User: The target is a LysR-family transcriptional regulator from Rhodocyclales, possibly just one domain: MPYDLVDLKLLAAIAQHGTLKEAAAQNCLASSSASQRLNKLESALGVALFVRHRRGLELTSAGKVALHHAGIVLNTISQIEDEISPYTGTDYGH

The starting binder is a nanobody: QVQLVESGGGLVQAGGSLRLSCAASGFTFYVADMYWYRQAPGKEREWVAAISPGGRRTEYADSVKGRFTISRDNAKNTVYLQMNSLKPEDTAVYYCYVKWRGDYWGQGTQVTVSA

Structure prediction before any mutation:
């Protein structure tokens, strides 16, 4: 698989924040690493997911489709942590 | 573009319950954290509760923990706040909030708890 969960988290963070800087910070990435990951993701999918705008990065139509599916994947992954939480005795997964 | 519309507020006796709703539009709801805030007269707006995009992680202010439950329905683009065991100190305008490129607030819904 030519991309990973970090790339999907980055896609969602860029959509929410509108800038690579804020999205990279949320994902604990250097801005250059975030830019490289976005470029690799777009290359792997064969399409631009964002366009540069005066106000930041805006989703393309393909970007909206990618984001929809990324959201489903990320929510499913988070269910692992939530469903394991009762076995750890923590408040993290309420 | 981003629009948040709260409803379900009203007048209730202490010990009673209310369920607030927030209808959301104009952004990708199911990937966003959603929040409830409240503002009592003469006081600063304060955070009440937060919910993750999947709806499984929730956080609450200490003053409401155990009494309020935040939930969401991603199919309906709606966030809820179930408020139980209401106290007069819960009287406030309740606001739905999201950060989506900028800060967006609903118009608020008034909750009044009589002693």
């Amino acid at each position: 698989m030519p991309y990973d969960l970090v790339d999907l988290k980055l896609l969602a963070a860029i959509a929410q924040h509108g800038t690579l800087k804020e999205a990279a910070a949320q994902n604990c990435l250097a801005s250059s690493s975030a830019s490289q990951r976005l470029n690799k993701l777009e290359s792997a999918l064969g399409v631009a997911l964002f366009v540069r705008h005066r106000r930041g990065l805006e989703l393309t139509s393909a970007g909206k489709v990618a984001l929809h599916h990324a959201g489903i994947v990320l929510n499913t992954i988070s269910q692992i942590e939530d469903e394991i939480s009762p076995y750890t005795g923590t408040d993290y997964g309420h | 573009q981003v629009q948040l519309v709260e409803s379900g507020g009203g007048l209730v006796q202490a010990g009673g319950s209310l369920r607030l709703s927030c209808a959301a539009s104009g952004f990708t709801f199911y990937v966003a954290d959603m929040y409830w805030y409240r503002q009592a007269p003469g006081k600063e707006r304060e955070w009440v509760a937060a919910i993750s995009p999947g709806g499984r992680r929730t956080e609450y202010a200490d003053s409401v923990k155990g009494r309020f439950t935040i939930s969401r329905d991603n199919a309906k683009n709606t966030v809820y706040l179930q408020m139980n065991s209401l106290k007069p100190e819960d009287t406030a305008v309740y606001y739905c909030y999201v950060k989506w490129r900028g800060d967006y607030w609903g118009q608020g819904t008034q909750v009044t708890v009589s002693a």

Where do they meet?

Advisor: Mostly on the target's helices. With each chain numbered sequentially, the nanobody's CDR1 lies against L67, H68 and G71, and CDR2 reaches Q79 and D82. CDR3 covers A15, Q16 and G18 and extends to L57 and E58. All structures and effects on binding here are computed estimates, untested by experiment.

User: What does Y30N do in the first round?

Advisor: It ranks far better and is carried forward. In CDR1, asparagine keeps tyrosine's hydrogen bond to the target's H68 backbone and its packing on G71. The backbones of binder residues 30 and 54 now also bond to the target's N75, suggesting that the smaller side chain lets both loops settle closer.

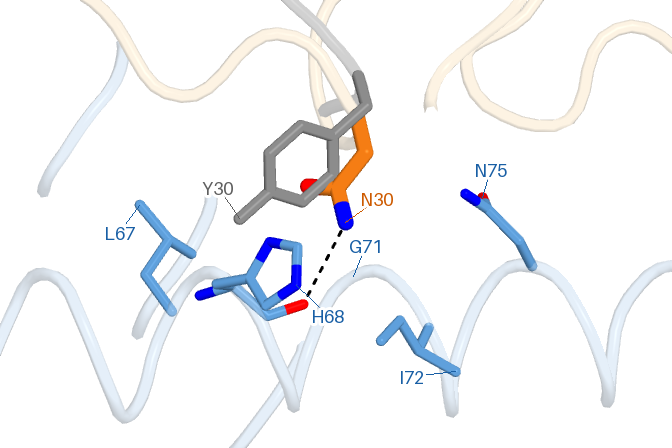
Y30N beside target H68, G71 and N75, with the old side chain gray, the new one orange and target residues blue. These views use one predicted model apiece and draw its polar contacts as dashes; the text goes by what most predictions agree on, which may be fewer bonds.

User: What about P53L/G54T/R57E, all in CDR2?

Advisor: Predicted affinity is far lower than for the best design so far. Binder residue 54 trades its backbone hydrogen bond to the target's N75 for packing on N75 and S78. Residue 53 still only grazes N75, and 57 has no stable partner before or after. The lost bond may matter, but no single change can be blamed.

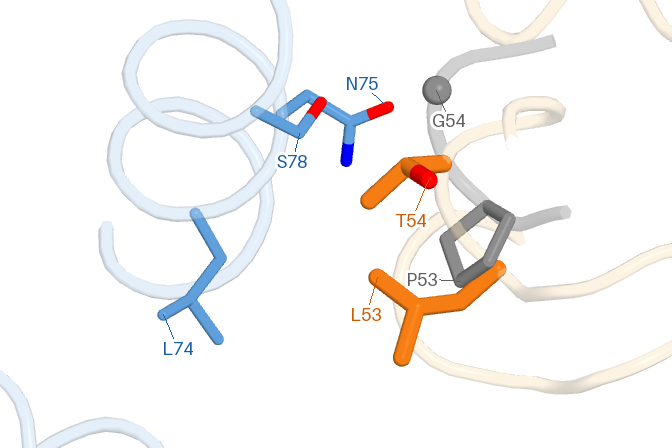
P53L and G54T near target L74, N75 and S78.

User: And R56G?

Advisor: It outperforms in silico, so it joins Y30N. Arginine in this CDR2 position rests on the target's Q79 and D82, whereas glycine just brushes D82, and the binder's W100 also loses contact with L67. Lost contacts don't explain a gain; perhaps the long side chain constrains the loop.

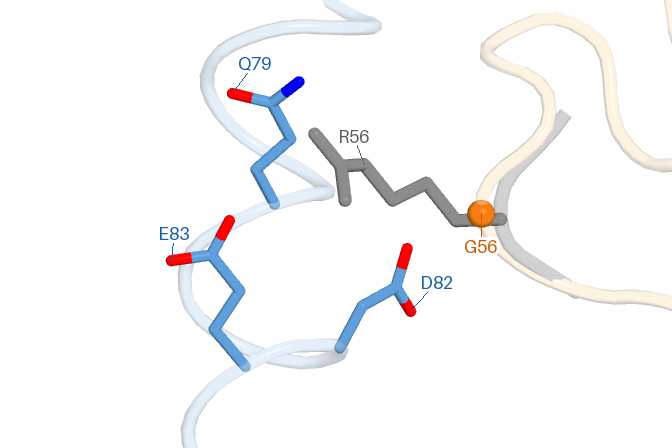
R56G near target Q79, D82 and E83.

User: How does P53D fare?

Advisor: It ranks worse. Both residues make only glancing contact with the target's N75, but the binder's G54 loses its hydrogen bond to N75, and its R57 loses a salt bridge to D82. Proline's rigidity may hold these neighbors in place.

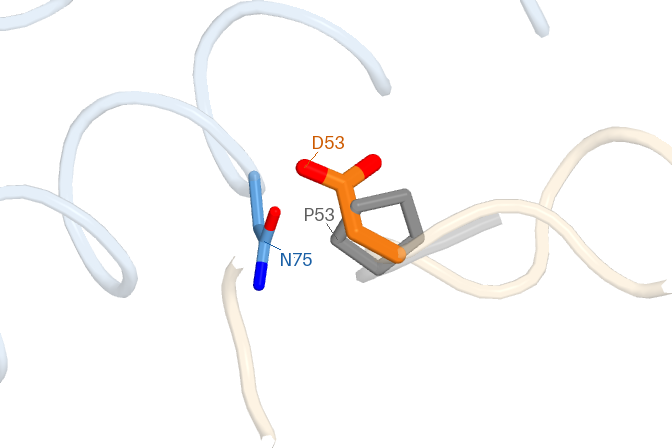
P53D beside target N75.

User: What happens with N30T?

Advisor: This change is predicted to diminish binding sharply. The backbone bond to the target's N75 survives, but the bond to H68 and the packing on G71 disappear. Threonine is polar too, yet probably lacks the reach and shape of asparagine's amide.

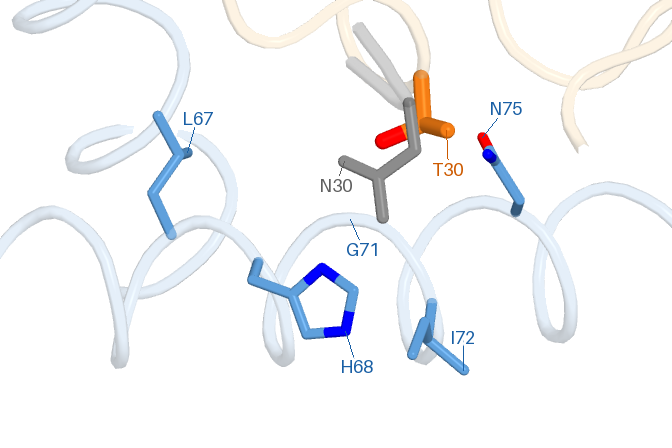
N30T near target H68, G71 and N75.

User: And R57I?

Advisor: It underperforms in silico. In the best design so far, the binder's R57 forms salt bridges with the target's E81 and D82. Isoleucine finds no lasting contact, as expected of an uncharged, hydrophobic side chain facing an acidic patch.

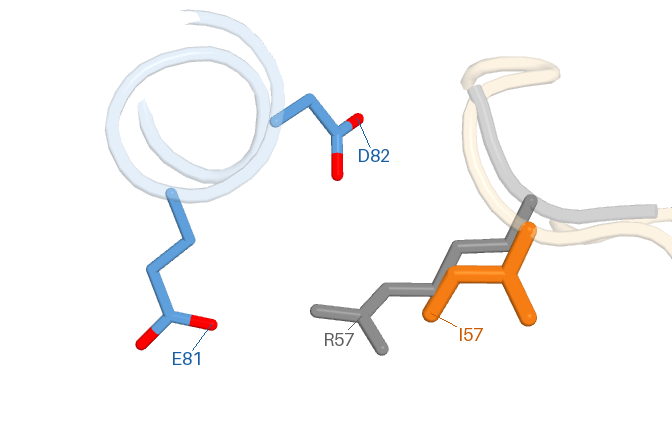
R57I near target E81 and D82.

User: What does W100K do in CDR3?

Advisor: It ranks far worse. Tryptophan lies against the target's A15 and Q16, while the lysine variant cannot be placed reliably on the target at all. A flexible, charged chain is presumably a poor substitute for a broad ring.

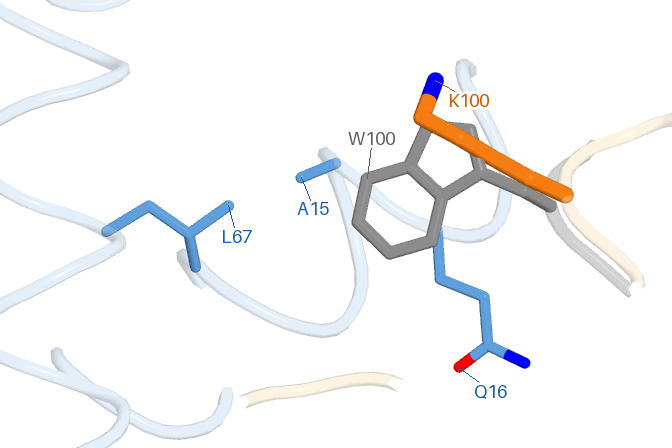
W100K with target A15, Q16 and L67.

User: How about T28N in CDR1?

Advisor: Predicted affinity is lower. Both side chains touch the target's L67, so the contacts offer no clear explanation. Threonine's methyl group may suit a leucine better than an amide does.

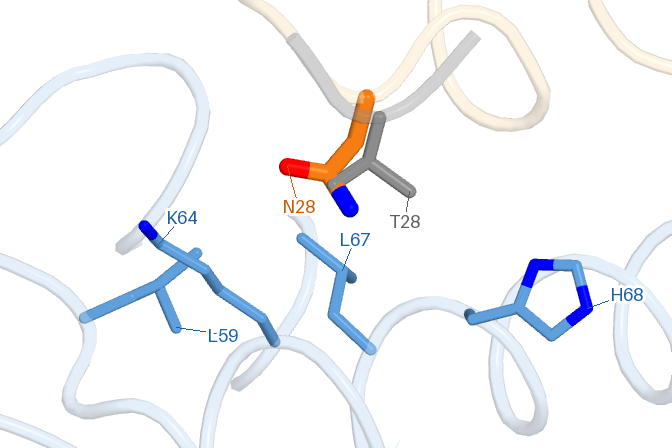
T28N among target L59, K64, L67 and H68.

User: And W100Q?

Advisor: It underperforms by a wide margin in silico. Glutamine hardly reaches the target's A15 and Q16, where tryptophan packs. Since it is neutral, the trouble it shares with lysine is more likely the missing ring than charge.

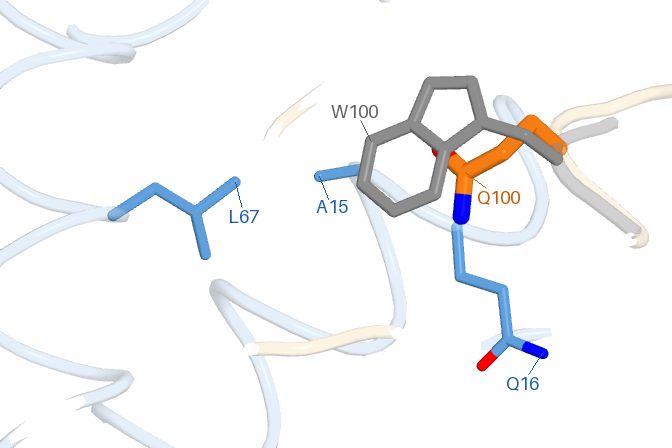
W100Q with target A15, Q16 and L67.

User: What comes of R101K, next door?

Advisor: It ranks about the same, and arginine stays. Lysine keeps the backbone-to-backbone bond with the target's Q16, the packing on G18 and the salt bridge to E58. Hydrogen bonds to the A15 and L57 backbones go, while the binder's W100 regains contact with L67, possibly offsetting them.

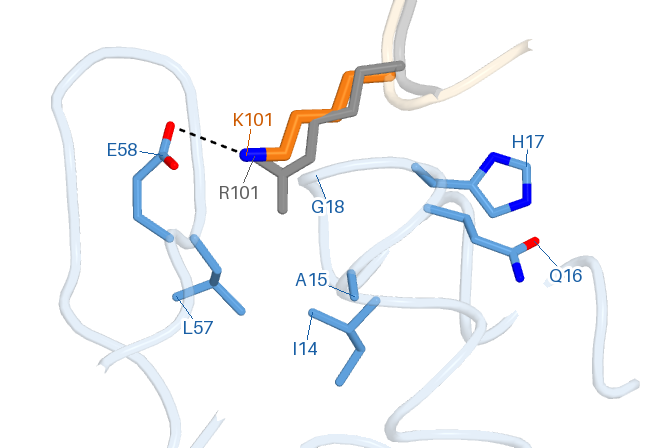
R101K near target A15, Q16, G18, L57 and E58.

User: How does P53Y do?

Advisor: It is predicted to diminish binding. Tyrosine adds packing on the target's L74 and N75, and the binder's N74 gains a hydrogen bond to N75. However, the binder's N30 loses its bond to the H68 backbone, G54 its bond to N75, and R57 its salt bridge to D82. As with aspartate, replacing proline seems to unsettle other contacts.

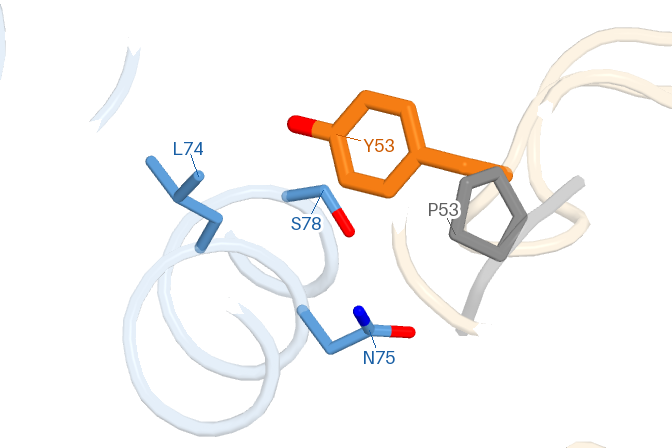
P53Y beside target L74, N75 and S78.

User: What about T28V/G56N/R101Q, one change in each CDR?

Advisor: The combination ranks better, and all three are carried forward. Valine packs on the target's H68 as well as L67, and the binder's N30 also gains packing on H68. Where glycine only skims D82, asparagine hydrogen-bonds to it and to S78's side chain and backbone.

Glutamine gives up the E58 salt bridge, but keeps the bonds to the A15, Q16 and L57 backbones and adds packing on H17. Any of these could contribute, and the round doesn't separate them.

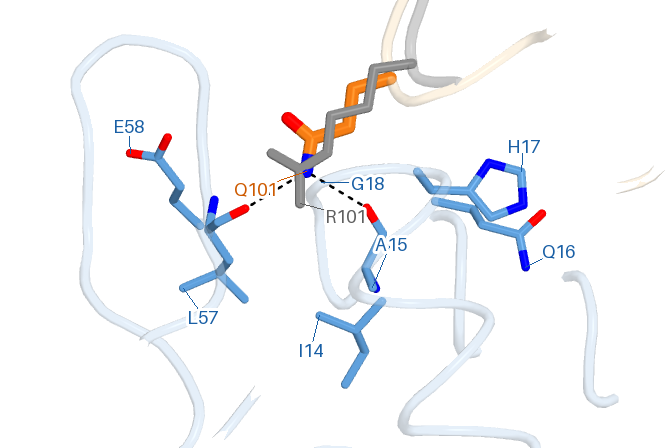
R101Q near target A15, Q16, H17, L57 and E58.

User: From there, what does V28Y do?

Advisor: Predicted affinity is much lower. Tyrosine keeps contact with the target's L67 but not H68. The binder's N30 loses its packing and backbone-directed bond at H68, and V31 loses a backbone bond to Q16, although K99 gains one. The large ring probably displaces CDR1.

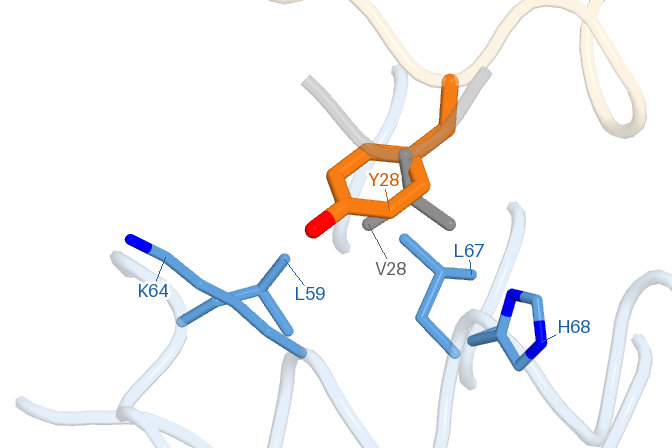
V28Y among target L59, K64, L67 and H68.

User: And Q101Y?

Advisor: It ranks far worse. Tyrosine packs on the target's A15 and G18 and bonds to the L57 and L59 backbones, but the bonds to A15 and Q16 and the H17 contact are lost. Extra packing by the binder's V28 and W100 doesn't compensate. Arginine, lysine and glutamine all keep the Q16 backbone pairing, so its loss may be the main cost.

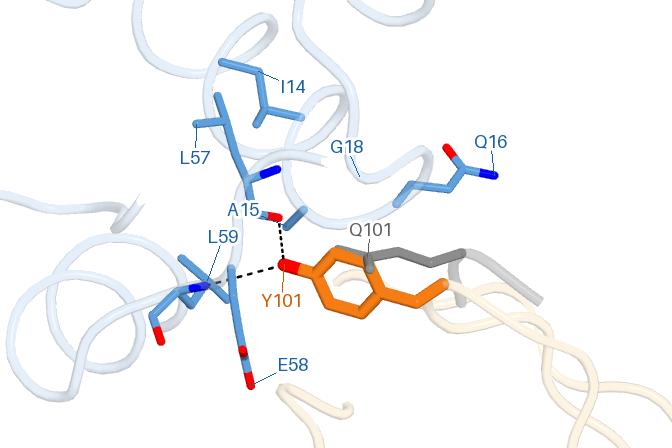
Q101Y near target A15, Q16, G18, L57 and L59.

User: What happens with V28L?

Advisor: It underperforms heavily in silico. Valine sits against the target's L67 and H68, but leucine yields no trustworthy model of the complex. Both are hydrophobic, so size or branching is the likelier issue.

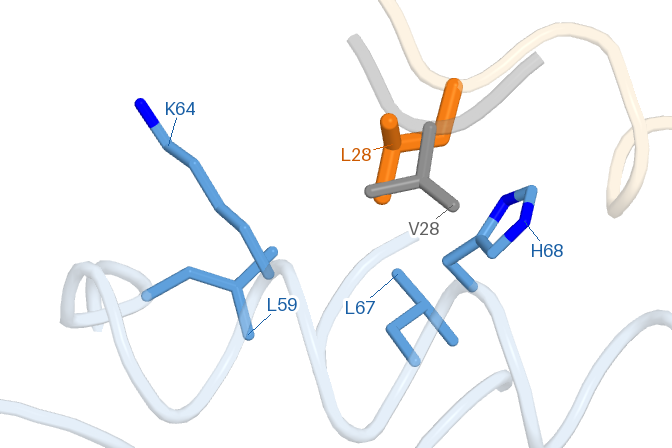
V28L with target K64, L67 and H68.

User: How does W100F compare?

Advisor: It ranks worse. Phenylalanine still packs on the target's A15 and Q16, while the binder's Q101 loses contact with H17 and V28 picks up K64. The drop is milder than with lysine or glutamine in earlier rounds, suggesting that a smaller aromatic ring does part of tryptophan's job.

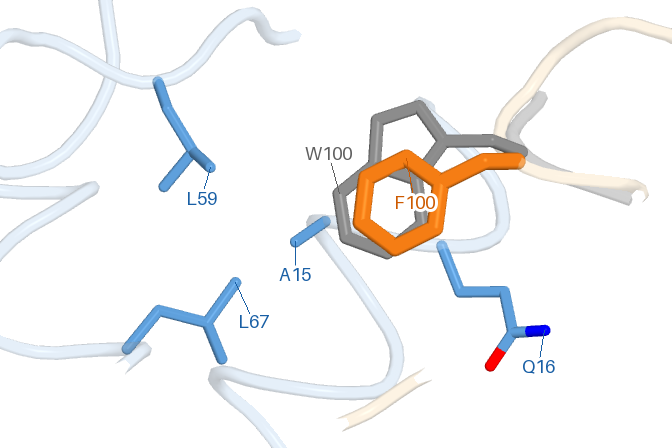
W100F with target A15, Q16, L59 and L67.

User: What about N30R/G54A/N56F?

Advisor: Together they are predicted to diminish binding greatly. Arginine packs on the target's G71 and I72 but loses the bonds to H68. Alanine touches N75 without glycine's backbone bond, and phenylalanine replaces the bonds to S78 and D82 with packing. The binder's R57 also loses its D82 salt bridge. Trading hydrogen bonds for bulk looks costly, though each change's share is unknown.

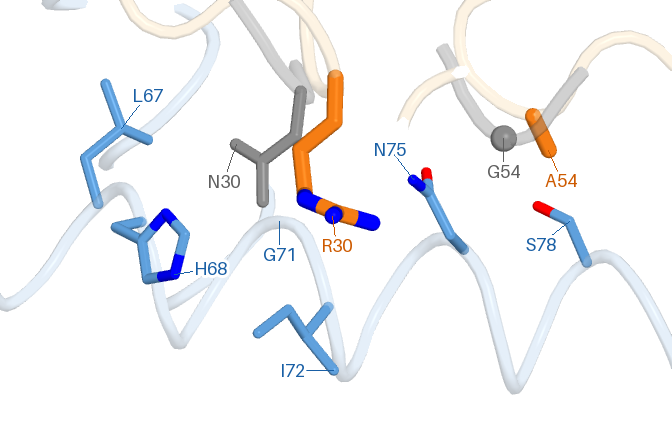
N30R and G54A near target H68, G71, I72, N75 and S78.

User: And N30Y, which restores the starting residue?

Advisor: Predicted affinity is far lower. Asparagine's contacts with the target's H68, G71 and N75 give way to an uncertain placement of the whole binder. This agrees with the first round and suggests that the ring is too bulky here.

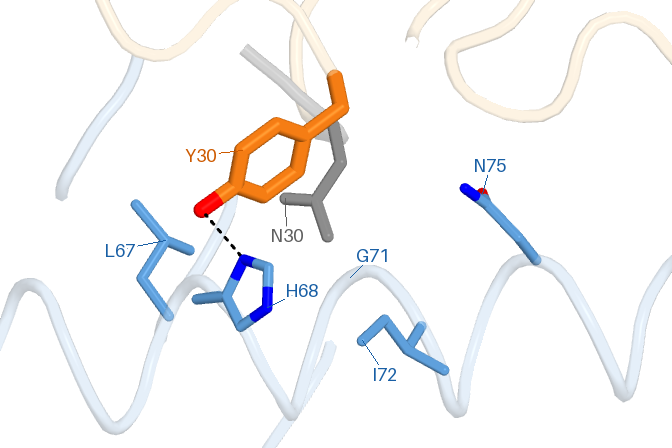
N30Y with target H68, G71 and N75.

User: What does P53V/R57A/Q101E do?

Advisor: It ranks far worse, and no dependable binding arrangement emerges. It removes the proline, the arginine that pairs with the target's E81 and D82, and the amide that can donate hydrogen bonds to the A15 and L57 backbones. Each is a plausible cause, but none is isolated.

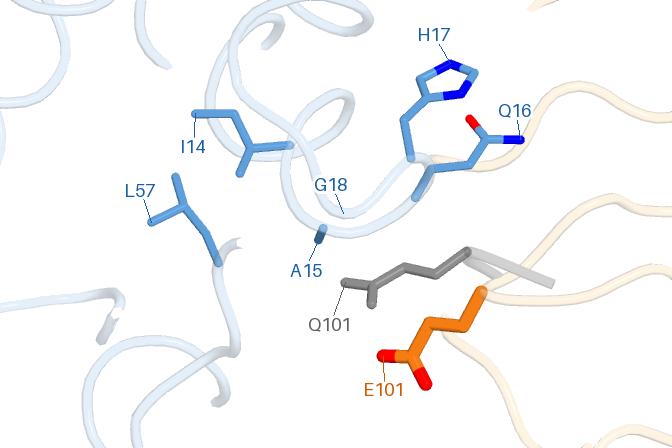
Q101E with target A15, Q16, H17 and L57.

User: Which design comes out best overall?

Advisor: The one carrying T28V/Y30N/R56N/R101Q, which ranks far better than the start and has a confidently modeled interface: QVQLVESGGGLVQAGGSLRLSCAASGFVFNVADMYWYRQAPGKEREWVAAISPGGNRTEYADSVKGRFTISRDNAKNTVYLQMNSLKPEDTAVYYCYVKWQGDYWGQGTQVTVSA

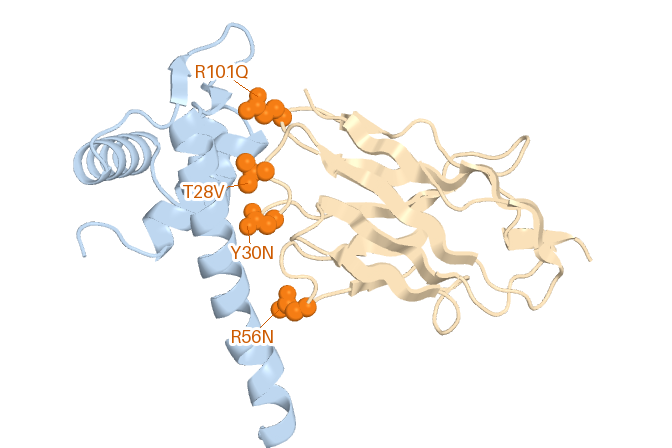
The final complex, with the target pale blue, the binder pale orange and side chains that differ from the start as orange spheres.

User: So what does this target want from a binder?

Advisor: The predictions favor a compact CDR1. That means asparagine at binder position 30, against the target's H68, G71 and N75, and a small, beta-branched residue such as valine or threonine at 28, against L67.

In CDR2 they favor proline at 53 and a positive arginine at 57, facing the target's E81 and D82. Glycine at 54, bonding to N75, and asparagine at 56, bonding to S78 and D82, also belong to the best design, though their support comes only from combined changes.

In CDR3 they favor tryptophan at 100, over the target's A15 and Q16. Position 101 appears to suit a slender hydrogen-bond donor that preserves the Q16 backbone pairing, and a positive charge there seems optional.

The predictions argue against larger side chains at 28, tyrosine or threonine at 30, tyrosine at 101, and giving up P53, R57 or the ring at 100. Added packing tends not to pay when it costs hydrogen bonds to this target.